# Supplementary Note: Point Mutations in a Nanobody Against a RelE/ParE Family Toxin

The target is a type II toxin-antitoxin system RelE/ParE family toxin from Chloroflexota.

Target sequence, possibly a single domain of the protein: MAYRVELLRTAAKELERLPTEAKQAVRRAIAALADDPRPRGSRKLAGGHDYYRIRIGDDRVLYEVRARQVLVLLIAVGHRRDIYR

Starting nanobody, the first baseline, with residues numbered sequentially along the chain: QVQLQESGGGLVQAGGSLRLSCAASGTFSYILAMGWYRQAPGKEREFVATITDDGDTDYADSVKGRFTISRDNAKNTVYLQMNSLKPEDTAVYYCAVAPLLRGRTVGPSSYWGQGTQVTVSS

Computed backbone of the complex, before any changes:
């Protein structure tokens, strides 16, 4: 089952700010979520909602899986030092 | 809303140790990161240490090797073990968190505690 992948406006801006090589790697990982929203290395965040994080080198992608809508929604993208500051 | 309760500050002689604690409570889905900042008199607030929910840590160069950050995810509590304290560490120490709120992305660390005074005498 293929998921639709959408980005919050803020996450899209964060993605565009990444250096070229990192941006390409993150784009590939995001596209892959359509076919597998829980890839190897993903971590479900506690708290009762379907929030997940993946690591791509020093970068992090935070997303929500909305199974009823068959949707992956990207919430945040950024370097590990910056994304939670 | 997120509430932060710091404790553990006090007066200590140079070379001594203190352990700070901060518990987070309130209306949040998850705490992605917790950390400590400090502000000395007449200076701007500066970064001290941060820890993510998956244990990734970062420290200011001035405290590296002397301070250790840790967290208890079940209690939403962060700790700062401060060893080999110097008079330069004298400051008000603030707990900060990066929550994941319902309907909201990861925001800046805009949730700060009241602060706890740490005074290191020479």
């Amino acid at each position: 089952m293929a998921y639709r992948v959408e980005l919050l406006r803020t996450a899209a801006k964060e993605l565009e700010r990444l250096p070229t090589e990192a941006k390409q790697a993150v784009r590939r990982a995001i596209a892959a979520l359509a076919d597998d929203p829980r890839p190897r290395g993903s971590r479900k965040l506690a708290g009762g909602h379907d929030y997940y994080r993946i690591r791509i080198g020093d970068d992090r992608v935070l997303y929500e899986v909305r199974a009823r809508q068959v949707l992956v929604l990207l919430i945040a993208v950024g370097h590990r030092r910056d994304i939670y500051r | 809303q997120v509430q932060l309760q710091e404790s553990g500050g006090g007066l200590v002689q140079a070379g001594g140790s203190l352990r700070l604690s901060c518990a987070a409570s309130g209306t949040f889905s998850y705490i992605l990161a917790m950390g400590w900042y400090r502000q000395a008199p007449g200076k701007e607030r500066e970064f001290v240490a941060t820890i993510t929910d998956d244990g990734d840590t970062d420290y200011a160069d001035s405290v590296k090797g002397r301070f250790t950050i840790s967290r208890d995810n079940a209690k939403n509590t962060v700790y700062l073990q401060m060893n080999s304290l110097k008079p330069e560490d004298t400051a008000v120490y603030y707990c900060a968190v990066a929550p994941l709120l319902r309907g909201r992305t990861v925001g800046p660390s805009s949730y700060w505690g009241q602060g706890t005074q740490v005074t290191v005498s020479s």

All structures and binding effects described here are computed, not measured.

## 1. Asp54 to Tyr

The mutant carries a single mutation in CDR2, Asp54 to Tyr, and ranks far lower than the baseline. In the baseline, binder Asp54 packs against target Arg53 and forms salt bridges with target Arg53 and Arg55. The model finds no reliable placement for the mutant, so its new contacts cannot be read. A likely reason for the drop is the loss of a negative charge that faces two arginines, which tyrosine cannot replace. The baseline is unchanged.

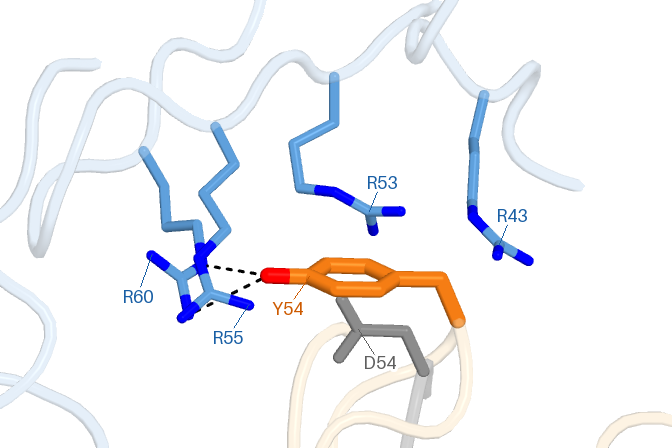
Close-up of Asp54 to Tyr, with the old side chain in gray, the new one in orange and target residues Arg43, Arg53, Arg55 and Arg60 in blue. Throughout, dashed lines are the polar contacts of just the one model drawn; the description keeps to bonds found in a majority of the models.

## 2. Asp53 to Phe

Next to the previous site in CDR2, Asp53 to Phe is predicted to be neutral. Binder Asp53 forms a salt bridge with target Arg53; Phe53 gives this up and instead packs on target Leu45, Arg53 and Leu62. The pose also shifts. The backbone of binder Ser29 gains a hydrogen bond to target His49, binder Thr52 packs on target Ile83, and binder Tyr30 exchanges target Ala46 for target Tyr51. The new hydrophobic packing probably offsets the lost charge pairing. With no gain in rank, the baseline keeps Asp53.

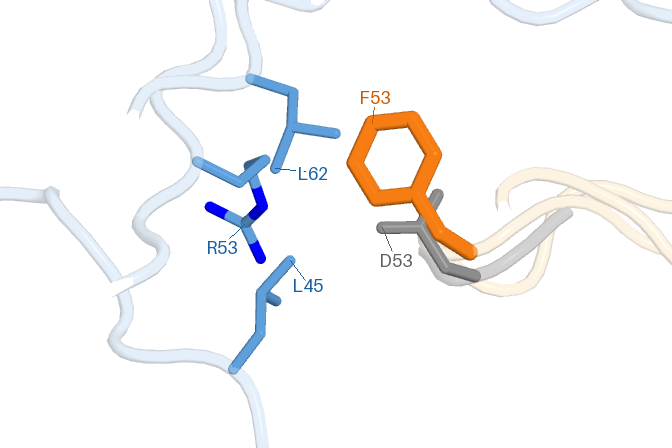
Close-up of Asp53 to Phe, the old binder laid onto the new pose, with target residues Leu45, Arg53 and Leu62.

## 3. Tyr30 to Ser

In CDR1, the mutation Tyr30 to Ser is predicted to destabilize the complex. Binder Tyr30 packs on target Leu45 and Ala46, a small nonpolar patch. The mutant has no dependable pose, so the contacts of Ser30 remain unknown. Serine is small and polar, and it presumably cannot supply the packing surface that the tyrosine ring provides. Tyr30 stays in the baseline.

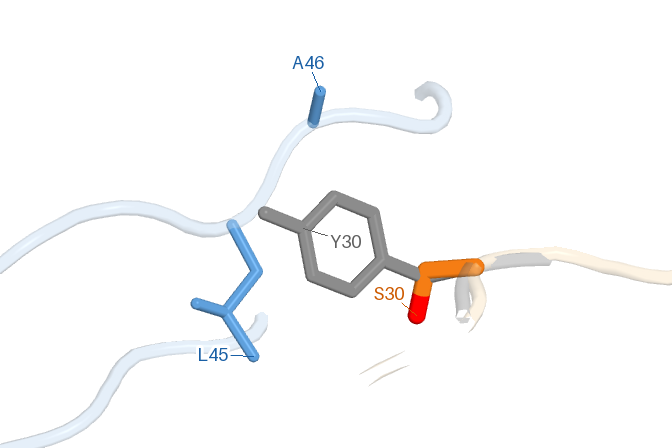
Close-up of Tyr30 to Ser, the mutant laid onto the earlier design's pose, with target residues Leu45 and Ala46.

## 4. Thr50 to Ile

Thr50 to Ile, at the start of CDR2, is inferior to the baseline by the score. Binder Thr50 has no lasting contact with the target, and the mutant's pose is too uncertain to show whether Ile50 makes one. The contacts therefore do not explain the result. An indirect effect on the shape of the loop is possible, but nothing here demonstrates it. The mutation is not carried forward.

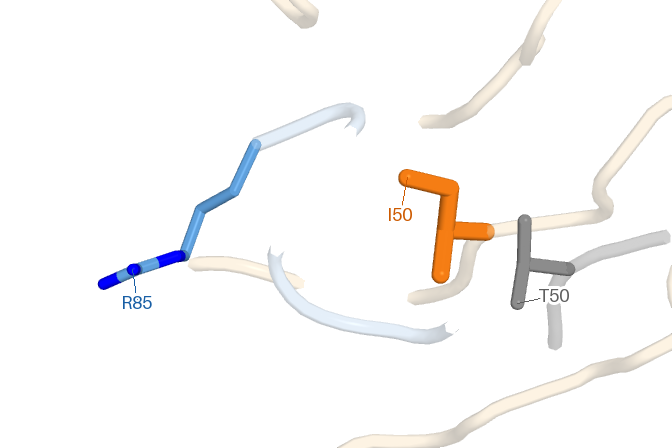
Close-up of Thr50 to Ile, with target residue Arg85.

## 5. Ala98 to Gly

At the base of CDR3, Ala98 to Gly is predicted to be strongly deleterious. The change removes only a methyl group, and binder Ala98 has no more than a marginal contact with target Tyr84. That contact seems too slight to account for so large a drop. Glycine is more flexible than alanine, so a less ordered loop is one possibility, but the mutant's unreliable pose leaves the question open. The baseline retains Ala98.

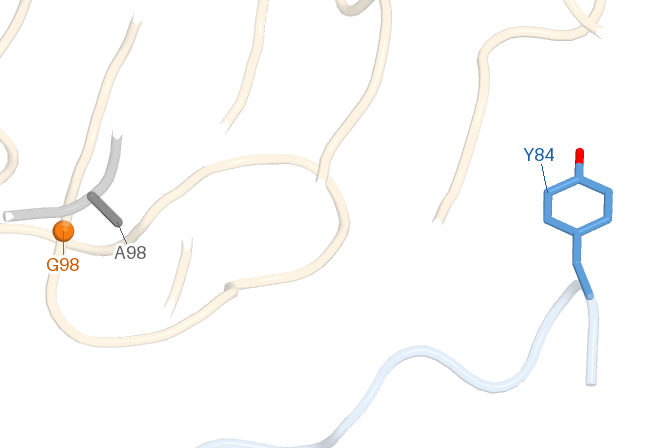
Close-up of Ala98 to Gly, with target residue Tyr84.

## 6. Ala33 to Val, Asp54 to Phe and Val106 to Ile

This mutant combines a CDR1 mutation, Ala33 to Val, with Asp54 to Phe in CDR2 and Val106 to Ile in CDR3. It ranks far below the baseline. Binder Ala33 packs on target Tyr84, Asp54 pairs with target Arg53 and Arg55, and Val106 has no steady target contact. No trustworthy pose emerges for the triple mutant. Phenylalanine, like tyrosine before it, removes the charge at position 54, which may well contribute, but the three effects are not separated. None of the mutations is kept.

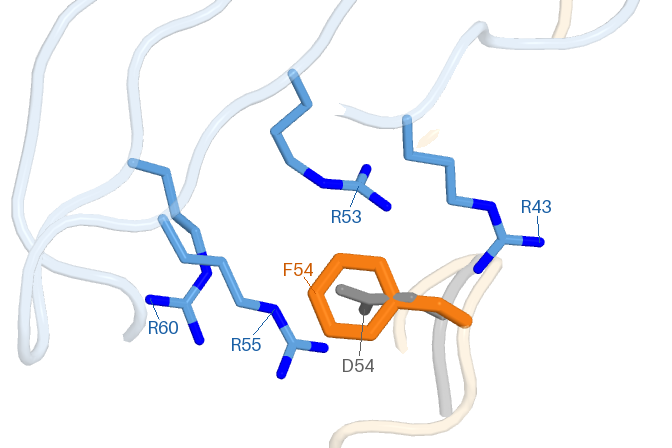
Close-up of Asp54 to Phe, the mutant laid onto the earlier design's pose, with target residues Arg43, Arg53, Arg55 and Arg60.

## 7. Leu32 to Gln, Asp54 to Tyr and Ser109 to Gln

Here Leu32 to Gln in CDR1 joins Asp54 to Tyr in CDR2 and Ser109 to Gln in CDR3, and affinity is expected to be greatly reduced. Binder Leu32 packs on target Tyr84, Asp54 holds its two arginines, and Ser109 makes no steady contact. The mutant's own contacts cannot be read with confidence. Asp54 to Tyr causes a similarly large drop when tested alone, so it could suffice here. What the glutamines add is unresolved, and the baseline stands.

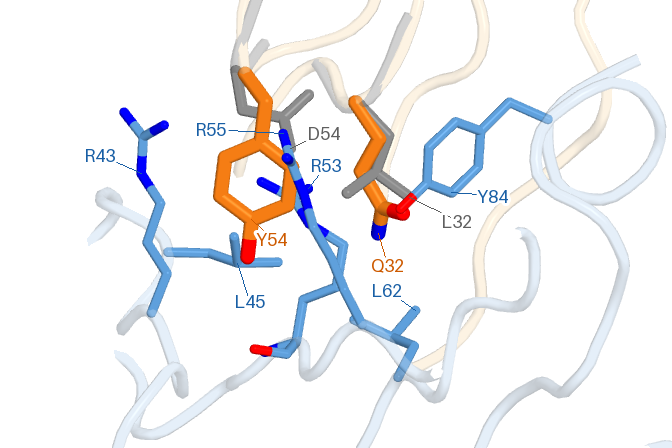
Close-up of Asp54 to Tyr and Leu32 to Gln, the mutant laid onto the earlier design's pose, with target residues Arg43, Leu45, Arg53, Arg55, Leu62 and Tyr84.

## 8. Ala33 to Met, Asp56 to Ser and Thr105 to Val

The three mutations are Ala33 to Met in CDR1, Asp56 to Ser in CDR2 and Thr105 to Val in CDR3; together they rank higher than the baseline. Met33 still packs on target Tyr84, as Ala33 does. Val105 now packs there too, whereas Thr105 only grazes target Ile75. Ser56, however, gives up the salt bridges of Asp56 with target Arg60 and Arg80, leaving slight contact. Added nonpolar packing around Tyr84 may outweigh that loss, although the trio does not show which mutation matters. All three enter the new baseline.

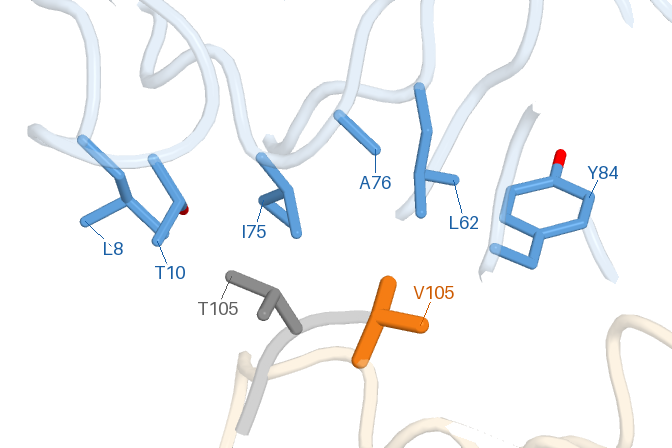
Close-up of Thr105 to Val, with target residues Leu8, Thr10, Leu62, Ile75, Ala76 and Tyr84.

## 9. Ser29 to Gln

In CDR1, Ser29 to Gln leaves the ranking about level with the new baseline. Binder Ser29 makes only light contact with target Ala46, His49 and Tyr51. Gln29 packs on His49 and Tyr51 and adds a hydrogen bond to Tyr51. These contacts look better on paper, yet no predicted benefit follows; a cost in holding the longer, flexible side chain in place could cancel them. Ser29 remains.

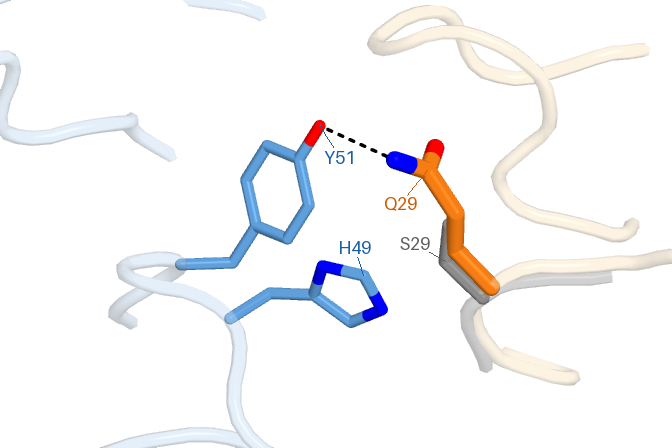
Close-up of Ser29 to Gln, with target residues His49 and Tyr51.

## 10. Ser29 to Phe, Thr52 to Glu and Gly103 to Val

This mutant has Ser29 to Phe in CDR1, Thr52 to Glu in CDR2 and Gly103 to Val in CDR3, and it is predicted to destabilize the complex. Phe29 packs on target Tyr51. Glu52 trades Thr52's packing on target Tyr84 for salt bridges with target Arg53, Arg55 and Arg60, while binder Asp54 loses its own bridge to Arg60. Val103 lacks the hydrogen bond that the Gly103 backbone makes to target Tyr51.

The pose shifts as well: binder Met33 gains packing on target Arg80 and Ile83, and the side chain of framework Tyr37 bonds to the backbone of target Arg81. Competition between two nearby acids for the same arginine may limit the gain from Glu52, but the combination assigns no blame. The baseline does not change.

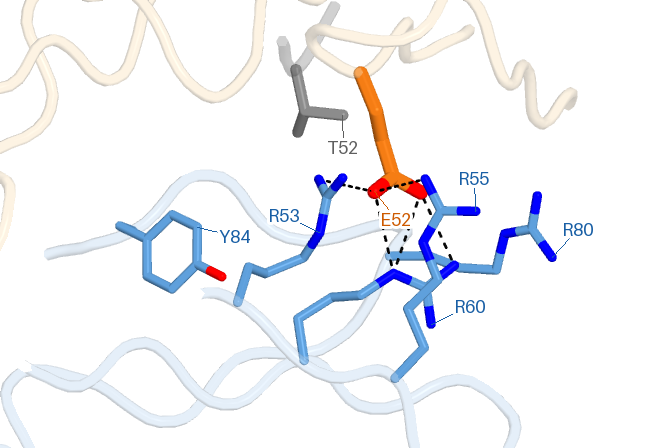
Close-up of Thr52 to Glu, with target residues Arg53, Arg55, Arg60, Arg80 and Tyr84.

## 11. Leu32 to Tyr, Asp58 to Glu and Gly103 to Met

With Leu32 to Tyr in CDR1, Asp58 to Glu in CDR2 and Gly103 to Met in CDR3, the mutant is far inferior by the score. In the baseline, binder Leu32 packs on target Leu62 and Tyr84, Asp58 lies loosely against target Arg81, and the Gly103 backbone bonds to target Tyr51. The mutant yields no pose worth interpreting. Asp58 to Glu preserves the charge, so bulkier side chains at 32 and 103 are the more plausible suspects, though neither is isolated. All three positions revert.

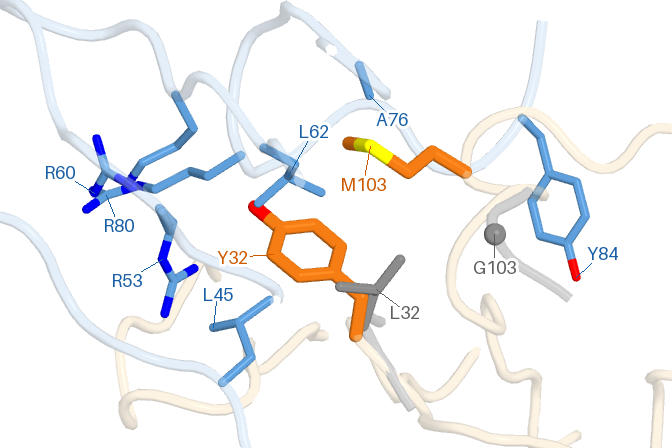
Close-up of Leu32 to Tyr and Gly103 to Met, with target residues Leu45, Arg53, Arg60, Leu62, Ala76, Arg80 and Tyr84.

## 12. Ser29 to Leu, Gly103 to Arg and Ser109 to Thr

Ser29 to Leu in CDR1 is combined with Gly103 to Arg and Ser109 to Thr in CDR3, and the result is predicted to be strongly deleterious. Binder Ser29 lightly touches target Ala46, His49 and Tyr51, the Gly103 backbone bonds to Tyr51, and Ser109 has no steady partner. The mutant's placement is unreliable. Arg103 brings positive charge to a site rich in arginine, a plausible source of repulsion, but the separate contributions remain unknown. The baseline is retained.

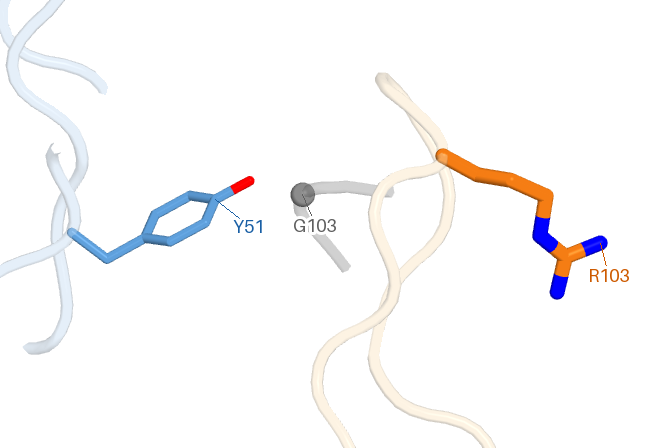
Close-up of Gly103 to Arg, the mutant laid onto the earlier design's pose, with target residue Tyr51.

## 13. Ser29 to Asp

The CDR1 mutation Ser29 to Asp is predicted to stabilize the complex. Where Ser29 only brushes the surface, Asp29 packs on target His49 and Tyr51 and hydrogen-bonds to both. Binder Leu100, in CDR3, also gains packing on target Leu62. The likely advantage is a compact side chain whose negative charge suits a target surface rich in basic residues; neutral Gln29 bonds only to Tyr51. Asp29 joins Met33, Ser56 and Val105 in the new baseline.

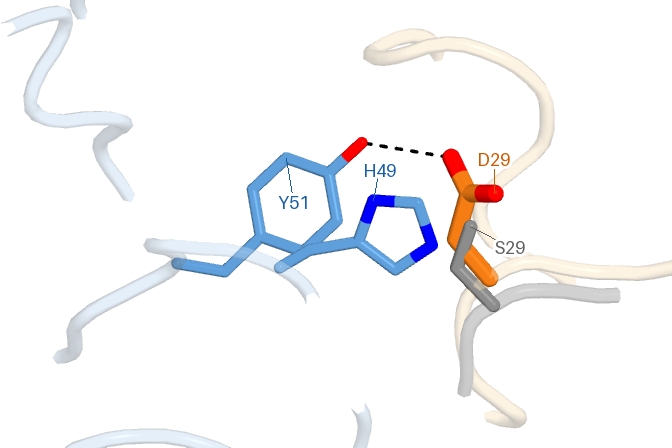
Close-up of Ser29 to Asp, with target residues His49 and Tyr51.

## 14. Asp53 to Gln

Back in CDR2, Asp53 to Gln ranks far lower than the baseline. Binder Asp53 forms a salt bridge with target Arg53, and the mutant has no confident placement from which to judge Gln53. Glutamine is polar but uncharged, so it probably offers neither the charge of aspartate nor the broad hydrophobic surface of the phenylalanine tried earlier. Asp53 stays.

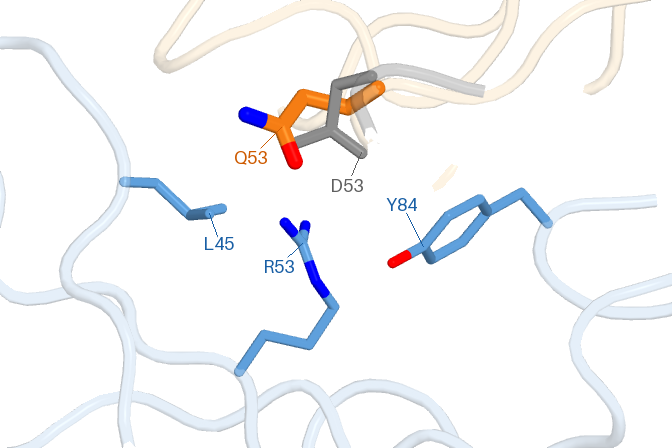
Close-up of Asp53 to Gln, the mutant laid onto the earlier design's pose, with target residues Leu45, Arg53 and Tyr84.

## 15. Gly107 to Trp

In CDR3, Gly107 to Trp is expected to reduce affinity greatly. Binder Gly107 lies close to target Tyr84 but contacts it only weakly. Tryptophan has the largest side chain of all, and there may be no room for it where glycine sits. With no firm pose for the mutant, a clash remains an inference. The baseline keeps glycine.

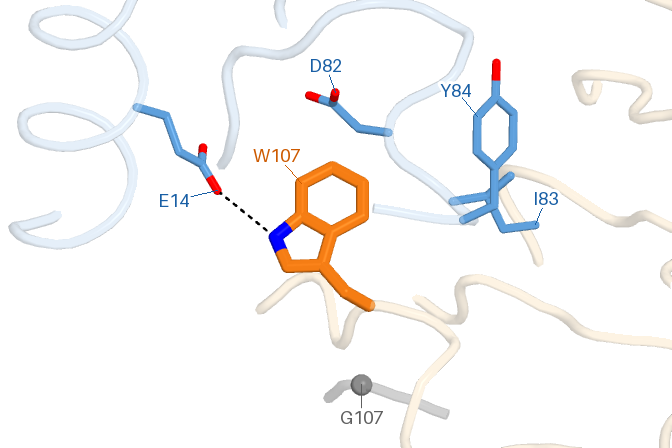
Close-up of Gly107 to Trp, with target residues Glu14, Asp82, Ile83 and Tyr84.

## 16. Asp54 to Leu, Asp58 to Pro and Val105 to Pro

Two CDR2 mutations, Asp54 to Leu and Asp58 to Pro, accompany Val105 to Pro in CDR3; the mutant ranks far below the baseline. Binder Asp54 pairs with target Arg55 and Arg60 and packs on Arg53, Asp58 pairs with target Arg85, and Val105 packs on target Tyr84. The mutant's contacts are unresolved. Removing two acids from an arginine-rich surface probably hurts, but the prolines may also distort their loops, and the trial cannot separate these effects. Nothing is carried forward.

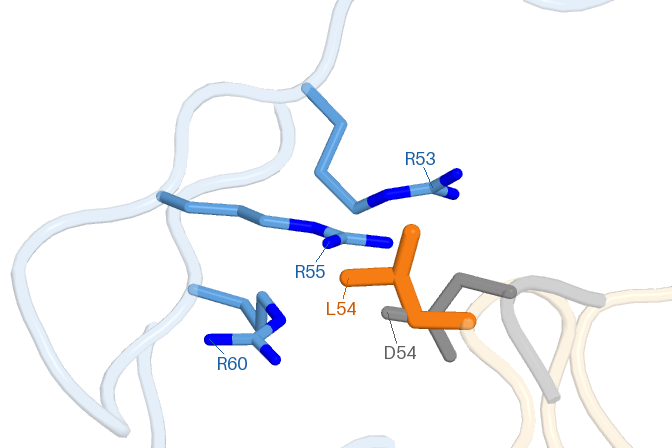
Close-up of Asp54 to Leu, the mutant laid onto the earlier design's pose, with target residues Arg53, Arg55 and Arg60.

## 17. Tyr30 to Val

Tyr30 to Val, in CDR1, is predicted to be deleterious. Val30 still packs on target Leu45 but loses target Ala46, and elsewhere binder Asp58 loses its salt bridge with target Arg85. Valine is nonpolar, as the patch would seem to favor, but it is smaller than tyrosine and probably covers less of it. Tyr30 is retained.

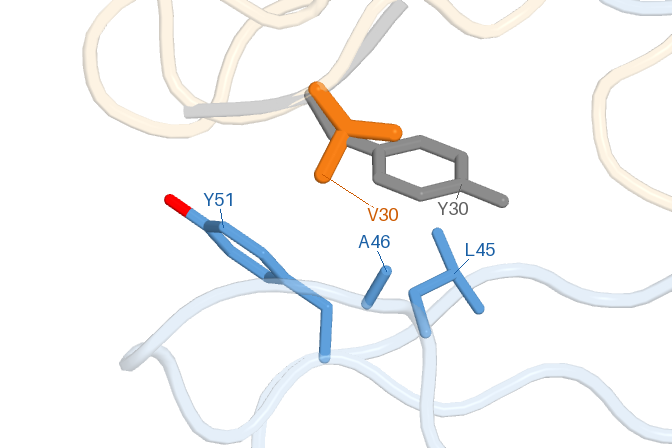
Close-up of Tyr30 to Val, with target residues Leu45, Ala46 and Tyr51.

## 18. Ser56 to Glu

Ser56 to Glu, in CDR2, is superior to the baseline by the score. Ser56 has only a faint contact with target Arg80. Glu56 forms salt bridges with target Arg60 and Arg80 and packs on Arg80, recovering the pairing that Asp56 makes in the starting design. Opposite charge is the natural explanation. Glutamate and aspartate are never compared directly here, so the value of the extra length is unknown. Glu56 enters the baseline beside Asp29, Met33 and Val105.

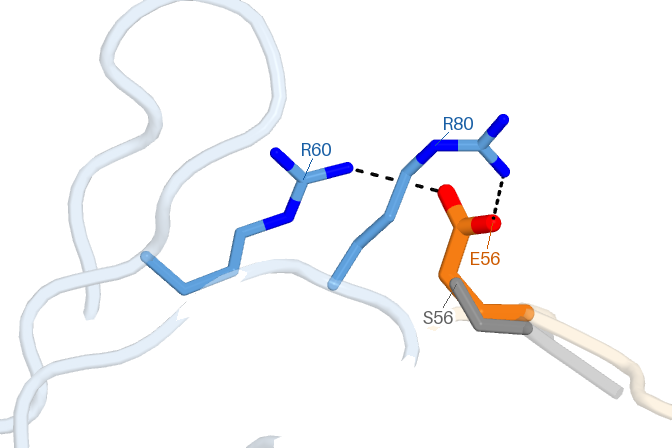
Close-up of Ser56 to Glu, with target residues Arg60 and Arg80.

## 19. Gly107 to Ile

The CDR3 mutation Gly107 to Ile ranks far lower than the baseline. Binder Gly107 sits lightly against target Tyr84 and Arg85; Ile107 keeps only a slight contact with Arg85, while binder Asp58 gains packing on target Arg81. These modest changes do not explain so large a drop. As with tryptophan, a side chain may simply be poorly tolerated at this position. The baseline keeps Gly107.

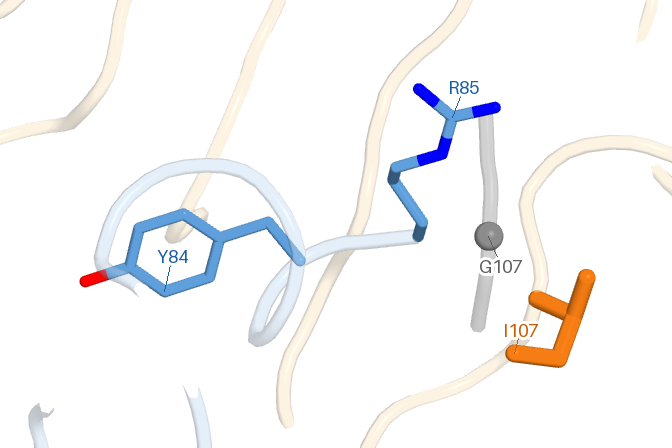
Close-up of Gly107 to Ile, with target residues Tyr84 and Arg85.

## The final design

The last baseline is the best design overall and ranks far above the starting nanobody. It differs by four mutations: Ser29 to Asp, Ala33 to Met, Asp56 to Glu and Thr105 to Val.

Final nanobody sequence: QVQLQESGGGLVQAGGSLRLSCAASGTFDYILMMGWYRQAPGKEREFVATITDDGETDYADSVKGRFTISRDNAKNTVYLQMNSLKPEDTAVYYCAVAPLLRGRVVGPSSYWGQGTQVTVSS

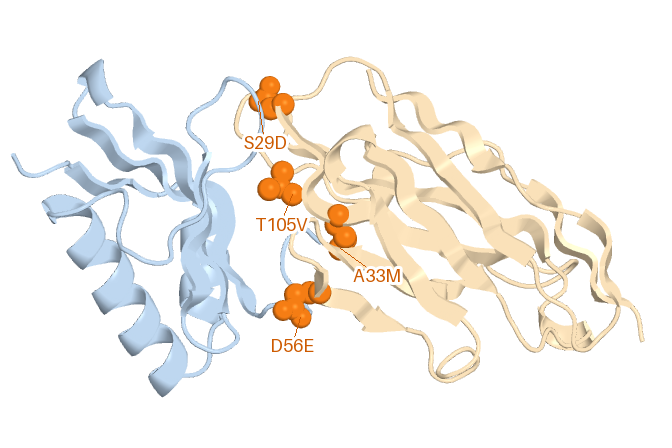
The whole final complex, with the target in pale blue, the binder in pale orange and the side chains that differ from the start shown as orange spheres.

## What this target wants from a binder

The predictions favor acidic side chains in CDR2 facing the target's arginines. Asp54 is the clearest case: tyrosine alone is strongly unfavorable there, and phenylalanine and leucine appear only in combinations that fall just as far. Position 56 favors glutamate over serine. Position 53 suits aspartate; phenylalanine is tolerated, glutamine is not.

In CDR1, position 29 favors a short acid near target His49 and Tyr51, with glutamine no better than serine. Position 30 needs the broad aromatic surface of tyrosine over target Leu45 and Ala46, since serine and valine both rank lower. Nonpolar side chains at 32, 33 and 105 pack around target Tyr84. Support for Met33 and Val105 comes from a favorable trio, so their individual value is uncertain.

In CDR3, the predictions advise against replacing Gly107 with a bulky side chain, or Ala98 with glycine. Keeping Gly103, whose backbone bonds to target Tyr51, is prudent, although its replacements were tested only in combinations. Above all, the predictions caution against giving up the charge at position 54, and they show that a mutation far from any steady contact, such as Thr50 to Ile, can still carry a cost.